The target is the DUF4160 domain-containing protein from Bacteroidaceae.

Target sequence: MPTVLDLFGLKFIIFTADRQPPHCHVKSSNGAAKFIIKDKVECVESTLKPKEQKLAEYVLEENLENIREAWKRIHGEF

Starting nanobody, numbered sequentially from its first residue: EVQLQASGGGFVQPGGSLRLSCAASGYPLEYLSMGWFRQAPGKEREFVSAIRNDRRGDTYYADSVKGRFTISRDNSKNTVYLQMNSLRAEDTATYYCAPFDPRNWRPIEEFEGYWGQGTQVTVSS

Modelled complex:
Amino acid sequence: MPTVLDLFGLKFIIFTADRQPPHCHVKSSNGAAKFIIKDKVECVESTLKPKEQKLAEYVLEENLENIREAWKRIHGEF
Amino acid sequence: EVQLQASGGGFVQPGGSLRLSCAASGYPLEYLSMGWFRQAPGKEREFVSAIRNDRRGDTYYADSVKGRFTISRDNSKNTVYLQMNSLRAEDTATYYCAPFDPRNWRPIEEFEGYWGQGTQVTVSS
């Protein structure tokens, strides 16, 4: 279960049991979201509040290389 | 609740120097592009300087401060600095730090508390 990033009340999580395609879970006290990590991030489901959604997208975009590296470290390939 | 704490302001004569610090509790700044902004009484808030979280730590400066101010960060202390040299009366303002949005050169307003109280810099004879 590692939290990859913890910012702005949001936890960015890559589970060891997750499978392709590469994705990142984002959780807050108000909801959760799932983003597919490709060349860009793509939100596939979300119950985050609007402010939380914007912050999650900002953090993912600013840290995309770190997220890709984390997926590769956990699952062996991106 | 996460708070950004700007400090290091004070009173200084023209030509003097100050170093501002921006520290955060509750989250690591190394994952963010961070910026310094300032607001003088009766004026709009303006961009001063920013540092990216990219590999090279690219830095940016408003034209009015280039050559006089230097932004830096120390991730081991979770702190961003603004070294201000050759200060002028026009630099008098409250200085704020905030996560910086490089697409529009503004702070990330969606984050509650990022403005903090700021730190006052007063340049006067």

Nothing here was tested at the bench: the structures and all effects on binding are a model's predictions.

## Trial 1: L32F+N53L

Predicted affinity diminished versus the current lead, here the starting nanobody, when L32F and N53L were introduced together. In the lead, L32 in CDR1 packed against F8, a loop residue of the target, and N53 in CDR2 used its side chain to hydrogen-bond the backbone of the target's E62. Neither new side chain could be placed with confidence. The larger phenylalanine may have fitted less well beside F8, but the pair does not show which swap did the harm. The lead was kept.

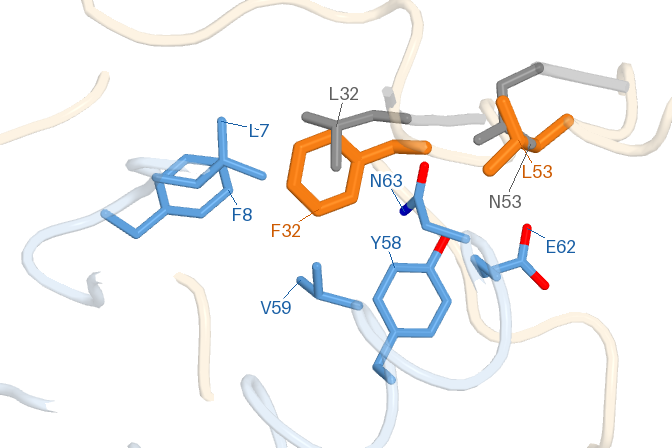
L32F+N53L, with the old side chains in gray, the new ones in orange and target residues including F8, Y58 and E62 in blue. Each close-up shows one of several predicted models, with close polar atoms joined by dashes; the discussion ignores those that don't recur across predictions.

## Trial 2: L32R

For L32R, a single swap in CDR1, binding was predicted to deteriorate sharply versus the current lead. L32 had rested on the target's F8, a contact between two hydrophobic side chains. The model found no trustworthy position for R32. A likely reason is that arginine's positive charge is poorly suited to a hydrophobic neighbor such as F8. The starting nanobody remained the lead.

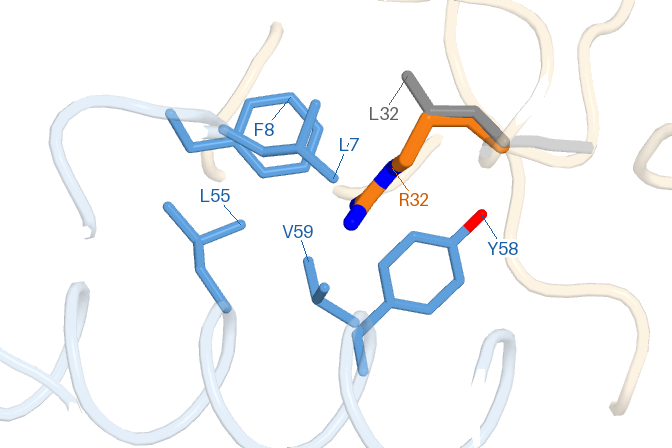
L32R laid onto the earlier design's pose, near target residues L7, F8, L55, Y58 and V59.

## Trial 3: R52K+F100I

Grafting R52K and F100I onto the current lead left its predicted grip on the target about unchanged. R52 in CDR2 had formed a salt bridge with the target's E62, whereas K52 made no steady contact. F100 in CDR3 had hydrogen-bonded Y58 through its backbone, and I100 did the same. Elsewhere, the S33 backbone gained a hydrogen bond to E62, and R55 gained a salt bridge with E65. These new polar contacts may have offset the lost one. The mutant was not carried forward.

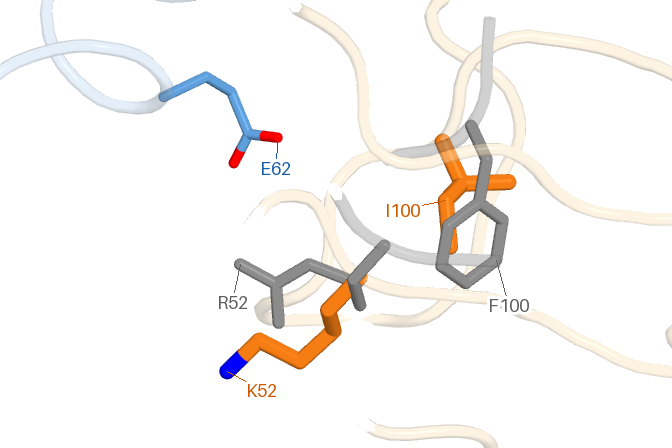
R52K+F100I, shown beside target residue E62.

## Trial 4: R103N+F111K

The R103N+F111K mutant behaved as a compromised binder in the predictions. Both positions lie in CDR3. In the lead, R103 had only marginal contact with the target's E61, while F111 packed against F8. Neither replacement settled into a confident position. Lysine's charge probably suited the hydrophobic F8 poorly, although the contribution of R103N cannot be separated. The lead did not change.

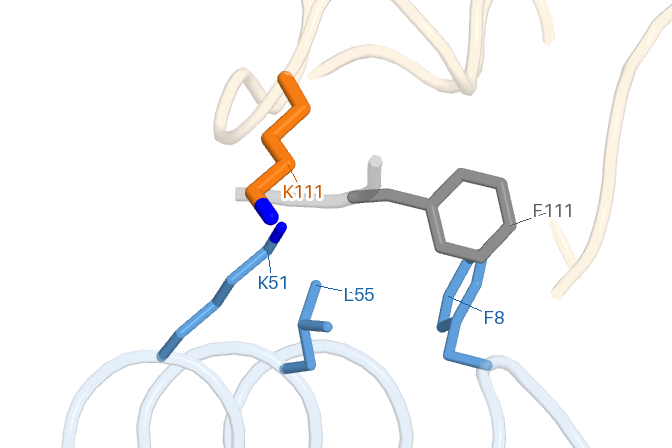
F111K from the R103N+F111K mutant, laid onto the earlier design's pose near target residues F8, K51 and L55.

## Trial 5: N53G+F100R

N53G+F100R was predicted to leave the complex with the target about as stable as the current lead's. G53 lost the side-chain hydrogen bond to the backbone of E62, and R100 had only slight contact with Y58 in place of F100's backbone hydrogen bond. The R52 salt bridge with E62 also disappeared, as did E110's packing on K51 and L55. In exchange, Y27 hydrogen-bonded Y58, L32 packed on E62, and the S33 backbone hydrogen-bonded E62. The new contacts may have compensated for the old. The starting nanobody stayed in place.

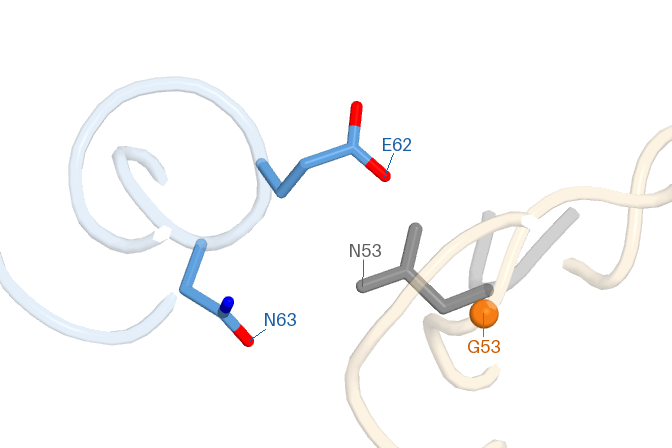
N53G from the N53G+F100R mutant, beside target residues E62 and N63.

## Trial 6: E30R+I108V

With E30R and I108V in place, predicted affinity improved over the current lead. Residue 30, in CDR1, had no steady contact with the target before or after its change from a negative to a positive side chain. Residue 108, in CDR3, packed on the target's Y58 as isoleucine and still did so as valine. The contacts therefore do not explain the gain, and the two swaps were not tested apart. This mutant became the current lead.

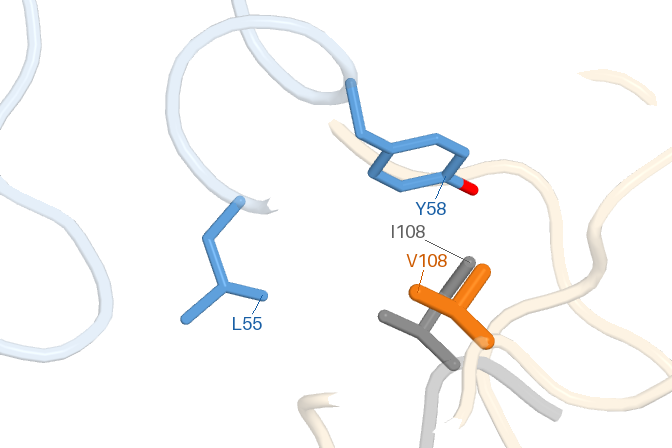
I108V from the E30R+I108V mutant, beside target residues L55 and Y58.

## Trial 7: N53S+V108I

For N53S+V108I, binding was predicted to hold about steady versus the current lead. N53 had used its side chain to hydrogen-bond the E62 backbone and N63. S53 hydrogen-bonded E62 through both its backbone and its side chain and also packed against it. I108 kept the contact with Y58. R56 gained a hydrogen bond to the E61 backbone and a salt bridge with E61, but F100 lost its backbone hydrogen bond to Y58. Serine, also small and polar, may have replaced asparagine adequately. The lead was retained.

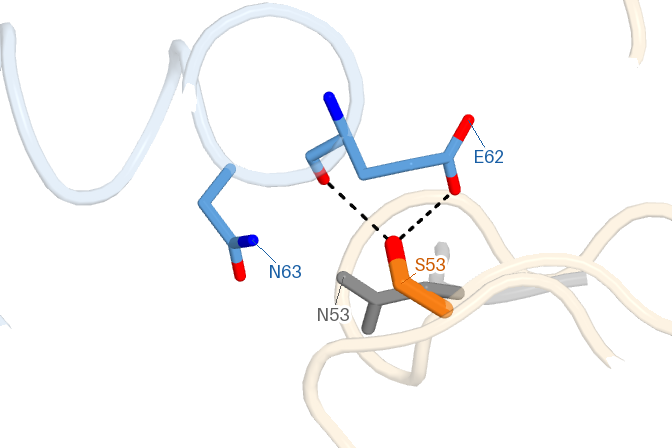
N53S from the N53S+V108I mutant, beside target residues E62 and N63.

## Trial 8: R52Y+F111V

Grafting R52Y and F111V onto the current lead left its modelled grip on the target about the same. Y52 made no steady contact, so the salt bridge from R52 to E62 was gone. F111 had packed on F8, L55 and Y58, and the smaller V111 reached only F8. Meanwhile, the S33 backbone hydrogen-bonded E62, D101 packed on Y58, and R103 packed on E61. Those gains may have balanced the losses. The mutant was set aside.

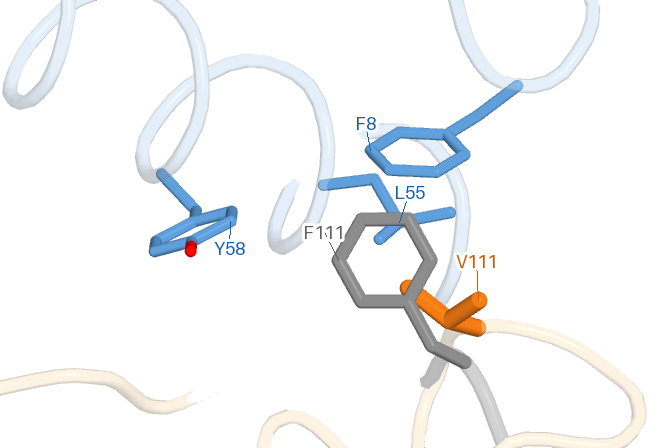
F111V from the R52Y+F111V mutant, beside target residues F8, L55 and Y58.

## Trial 9: N104Y+F111L

The N104Y+F111L mutant behaved as an improved binder in the predictions. Neither N104 nor Y104, in CDR3, had steady contact with the target. L111 packed on F8 and L55 but no longer on Y58. The S33 backbone hydrogen-bonded E62, D101 packed on Y58, and R103 packed on E61, while the R52 salt bridge with E62 was lost. Leucine probably suited F8 and L55 because all three are hydrophobic, but the gain belongs to the pair. This mutant became the current lead.

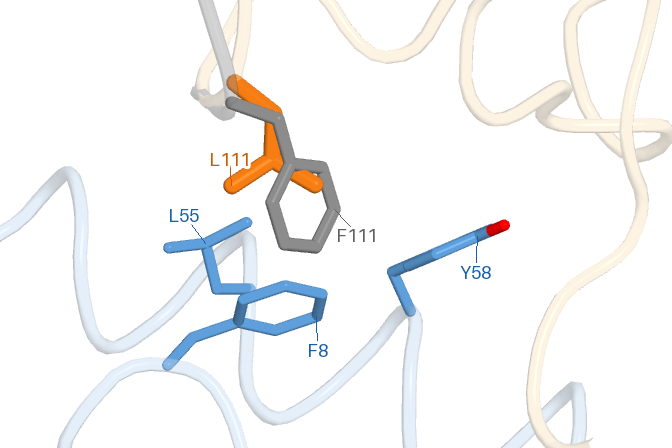
F111L from the N104Y+F111L mutant, beside target residues F8, L55 and Y58.

## Trial 10: Y31N+L111R

Y31N+L111R was predicted to destabilize the complex with the target severely. In the lead, Y31 in CDR1 packed on L5, L7 and N63 and hydrogen-bonded N63 through its backbone, while L111 packed on F8 and L55. The model placed neither N31 nor R111 with confidence. Both swaps put a more polar side chain next to hydrophobic target residues, a plausible cause of the fall, though their shares are unknown. The lead was kept.

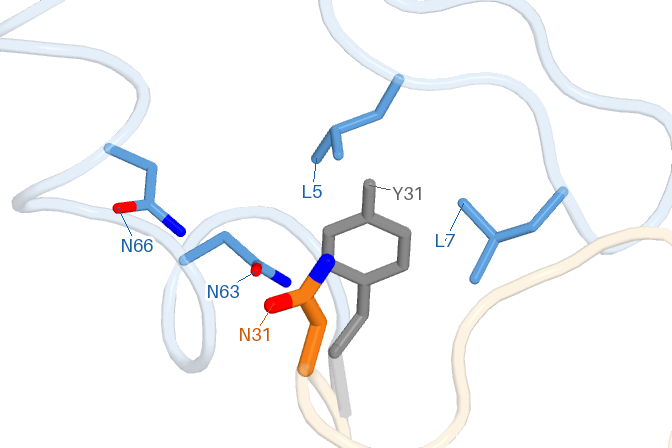
Y31N from the Y31N+L111R mutant, near target residues L5, L7, N63 and N66.

## Trial 11: R103G

When R103G was made alone, predicted affinity diminished versus the current lead. R103 had packed against the target's E61, but G103, with no side chain to offer, made no steady contact. D101 also lost its packing on Y58. The loss of arginine's size and positive charge beside the acidic E61 is a likely reason. The current lead remained unchanged.

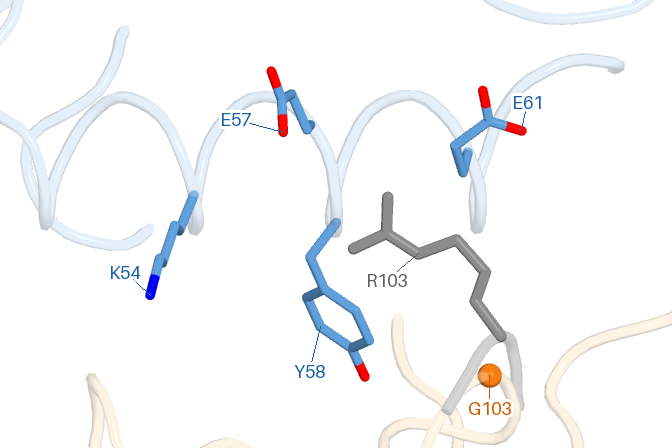
R103G, near target residues K54, E57, Y58 and E61.

## Trial 12: Y31K

For Y31K, another single swap, binding was predicted to deteriorate versus the current lead. Y31's packing on L5, L7 and N63 and its backbone hydrogen bond to N63 gave way to faint contacts between K31 and L5, E62 and N63. V2 began to pack on F8 as Y27 ceased to. Lysine lacks tyrosine's aromatic ring and carries a charge, which probably made it a weaker partner for the hydrophobic L5 and L7. The mutant was not adopted.

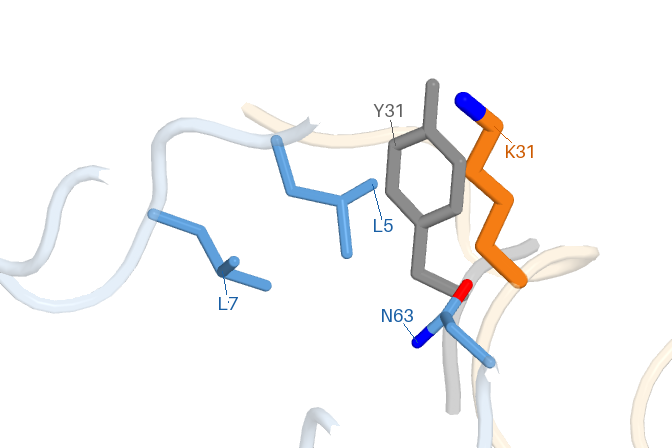
Y31K, beside target residues L5, L7 and N63.

## Trial 13: P28W

Grafting P28W onto the current lead improved its predicted grip on the target. P28 in CDR1 had touched L7 only lightly, whereas W28 packed against F8. R103 also gained packing on Y58. Against this, Y27 no longer packed on F8, and E110 lost its backbone hydrogen bond to K51 and its salt bridge with K54. Tryptophan's large aromatic side chain probably made a better partner for F8 than proline could. This mutant became the current lead.

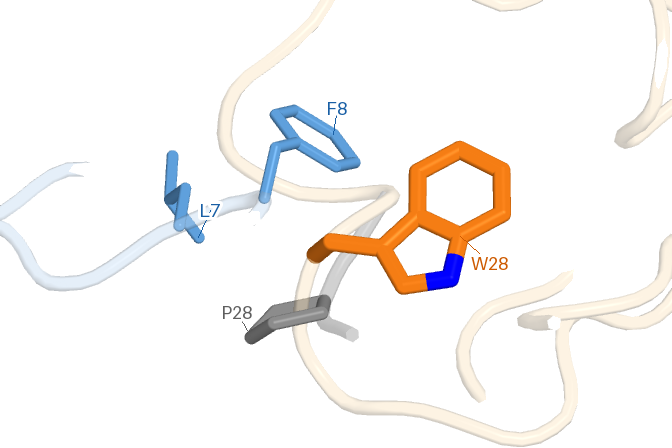
P28W, beside target residues L7 and F8.

## Trial 14: S33G+R55S

The S33G+R55S mutant behaved as a compromised binder in the model. S33 in CDR1 had hydrogen-bonded E62 through both backbone and side chain. G33 kept a backbone hydrogen bond to E62 and added one to Y58. In CDR2, R55 had packed on E65 and formed salt bridges with E65 and E69, whereas S55 only hydrogen-bonded E65. N53 gained a backbone hydrogen bond to E62, but D101 and R103 stopped packing on Y58. Removing a positive charge opposite two glutamates may have contributed. The lead stood.

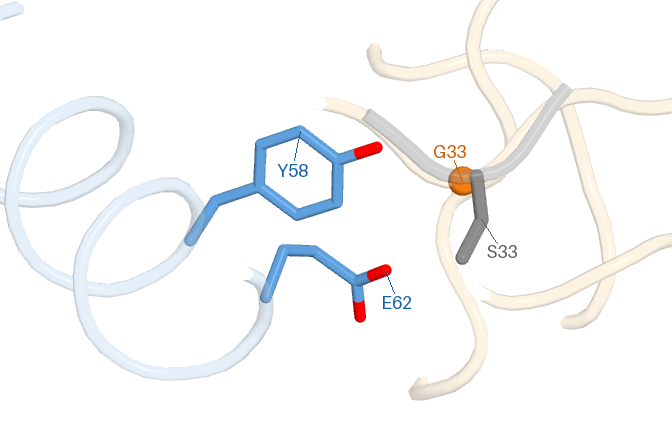
S33G from the S33G+R55S mutant, beside target residues Y58 and E62.

## Trial 15: S33N+R55V

S33N+R55V was predicted to destabilize the complex with the target severely. N33 hydrogen-bonded E62 but lost the backbone hydrogen bond that S33 had made there. V55 had no steady contact, so the packing on E65 and the salt bridges with E65 and E69 were gone. D101 and R103 again stopped packing on Y58. Uncharged valine cannot pair with glutamates as arginine does, a probable part of the loss. The lead was retained.

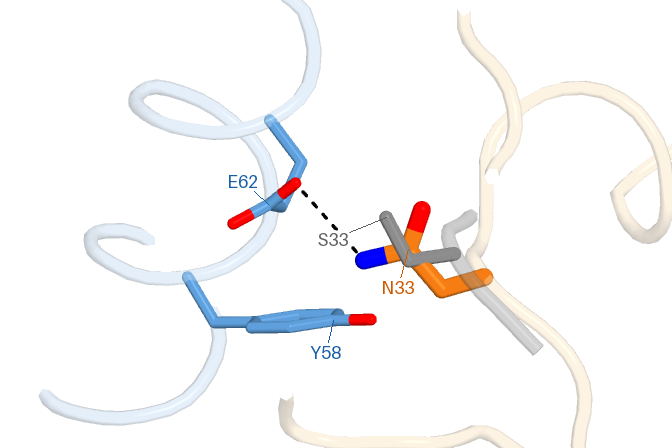
S33N from the S33N+R55V mutant, beside target residues Y58 and E62.

## Trial 16: D101L+V108T

With D101L and V108T introduced together, predicted affinity diminished greatly versus the current lead. Both positions, in CDR3, had packed on the target's Y58, and L101 and T108 still did. The only other listed change was that R103 no longer packed on Y58. These contacts do not account for so large a fall, and the pair leaves the responsible swap unidentified. The lead did not change.

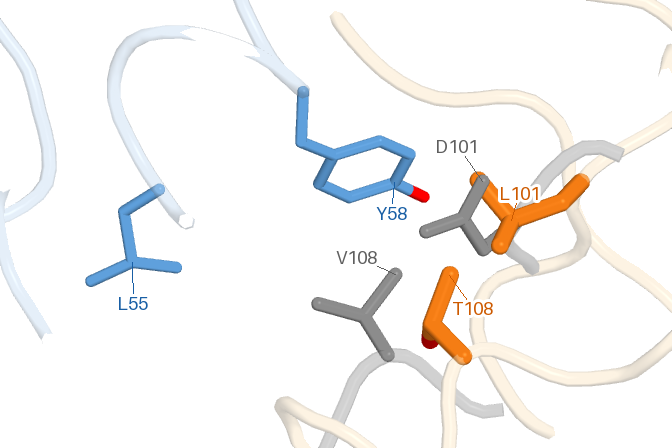
D101L+V108T, beside target residues L55 and Y58.

## Trial 17: R55H+R103W

For R55H+R103W, binding was predicted to deteriorate versus the current lead. H55 had only slight contact with E65 in place of R55's packing and its salt bridges with E65 and E69. W103 made no steady contact, whereas R103 had packed on Y58 and E61. D101 also lost its packing on Y58. Both swaps removed an arginine from beside acidic target residues, which may explain the decline. The mutant was not carried forward.

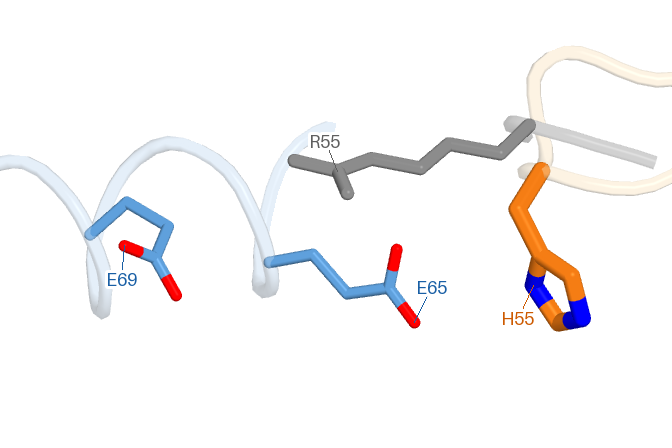
R55H from the R55H+R103W mutant, beside target residues E65 and E69.

## Trial 18: L32Y+S33A

Grafting L32Y and S33A onto the current lead greatly loosened its predicted grip on the target. Y32 kept L32's packing on F8 and Y58 and added L7. A33 formed a backbone hydrogen bond to Y58 but lost both of S33's hydrogen bonds to E62. R55 gained a hydrogen bond to N66. Alanine has no polar side-chain group to engage E62, which may have contributed, although the two effects cannot be separated. The lead was kept.

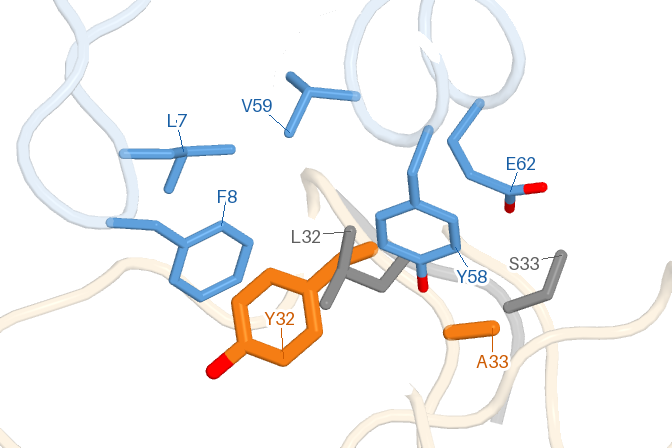
L32Y+S33A, near target residues L7, F8, Y58, V59 and E62.

## Final design

The P28W mutant from trial 13 finished as the overall best. It carried E30R, P28W, N104Y, I108V and F111L, and was predicted to bind far better than the starting nanobody. Its modelled interface was only moderately confident.

Final nanobody: EVQLQASGGGFVQPGGSLRLSCAASGYWLRYLSMGWFRQAPGKEREFVSAIRNDRRGDTYYADSVKGRFTISRDNSKNTVYLQMNSLRAEDTATYYCAPFDPRYWRPVEELEGYWGQGTQVTVSS

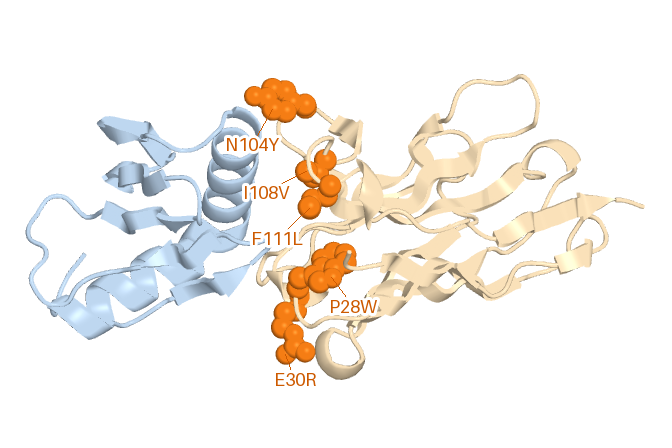
The whole final complex, with the target in pale blue, the binder in pale orange and the side chains that differ from the start as orange spheres.

## What this target wants from a binder

The predictions favored a hydrophobic patch flanked by polar and positively charged groups. Around the target's L5, L7 and F8, they favored a large aromatic residue at binder position 28, tyrosine at 31 and leucine at 32. Tryptophan at 28 and the harm from Y31K and L32R were each seen in single swaps. Position 111 also appeared to need a hydrophobic side chain: leucine was in an improved pair and valine in a neutral one, while both pairs with a charged residue there did worse.

Along the target's acidic helical surface, arginine at 103 was favored near E61, with direct support from R103G. Arginine at 55, facing E65 and E69, and serine at 33, facing E62, also looked valuable, but every swap at those positions came with another. The same doubt applies to D101 and V108 beside Y58.

Other positions looked more tolerant. Pairs that changed R52 to lysine or tyrosine, N53 to glycine or serine, or F100 to isoleucine or arginine held about steady. The benefits of E30R, I108V and N104Y remain unassigned within their pairs. Overall, the predictions advise against placing charge against F8 and its hydrophobic neighbors, or giving up the arginines that face the glutamates. They also show that keeping a contact does not by itself preserve predicted binding.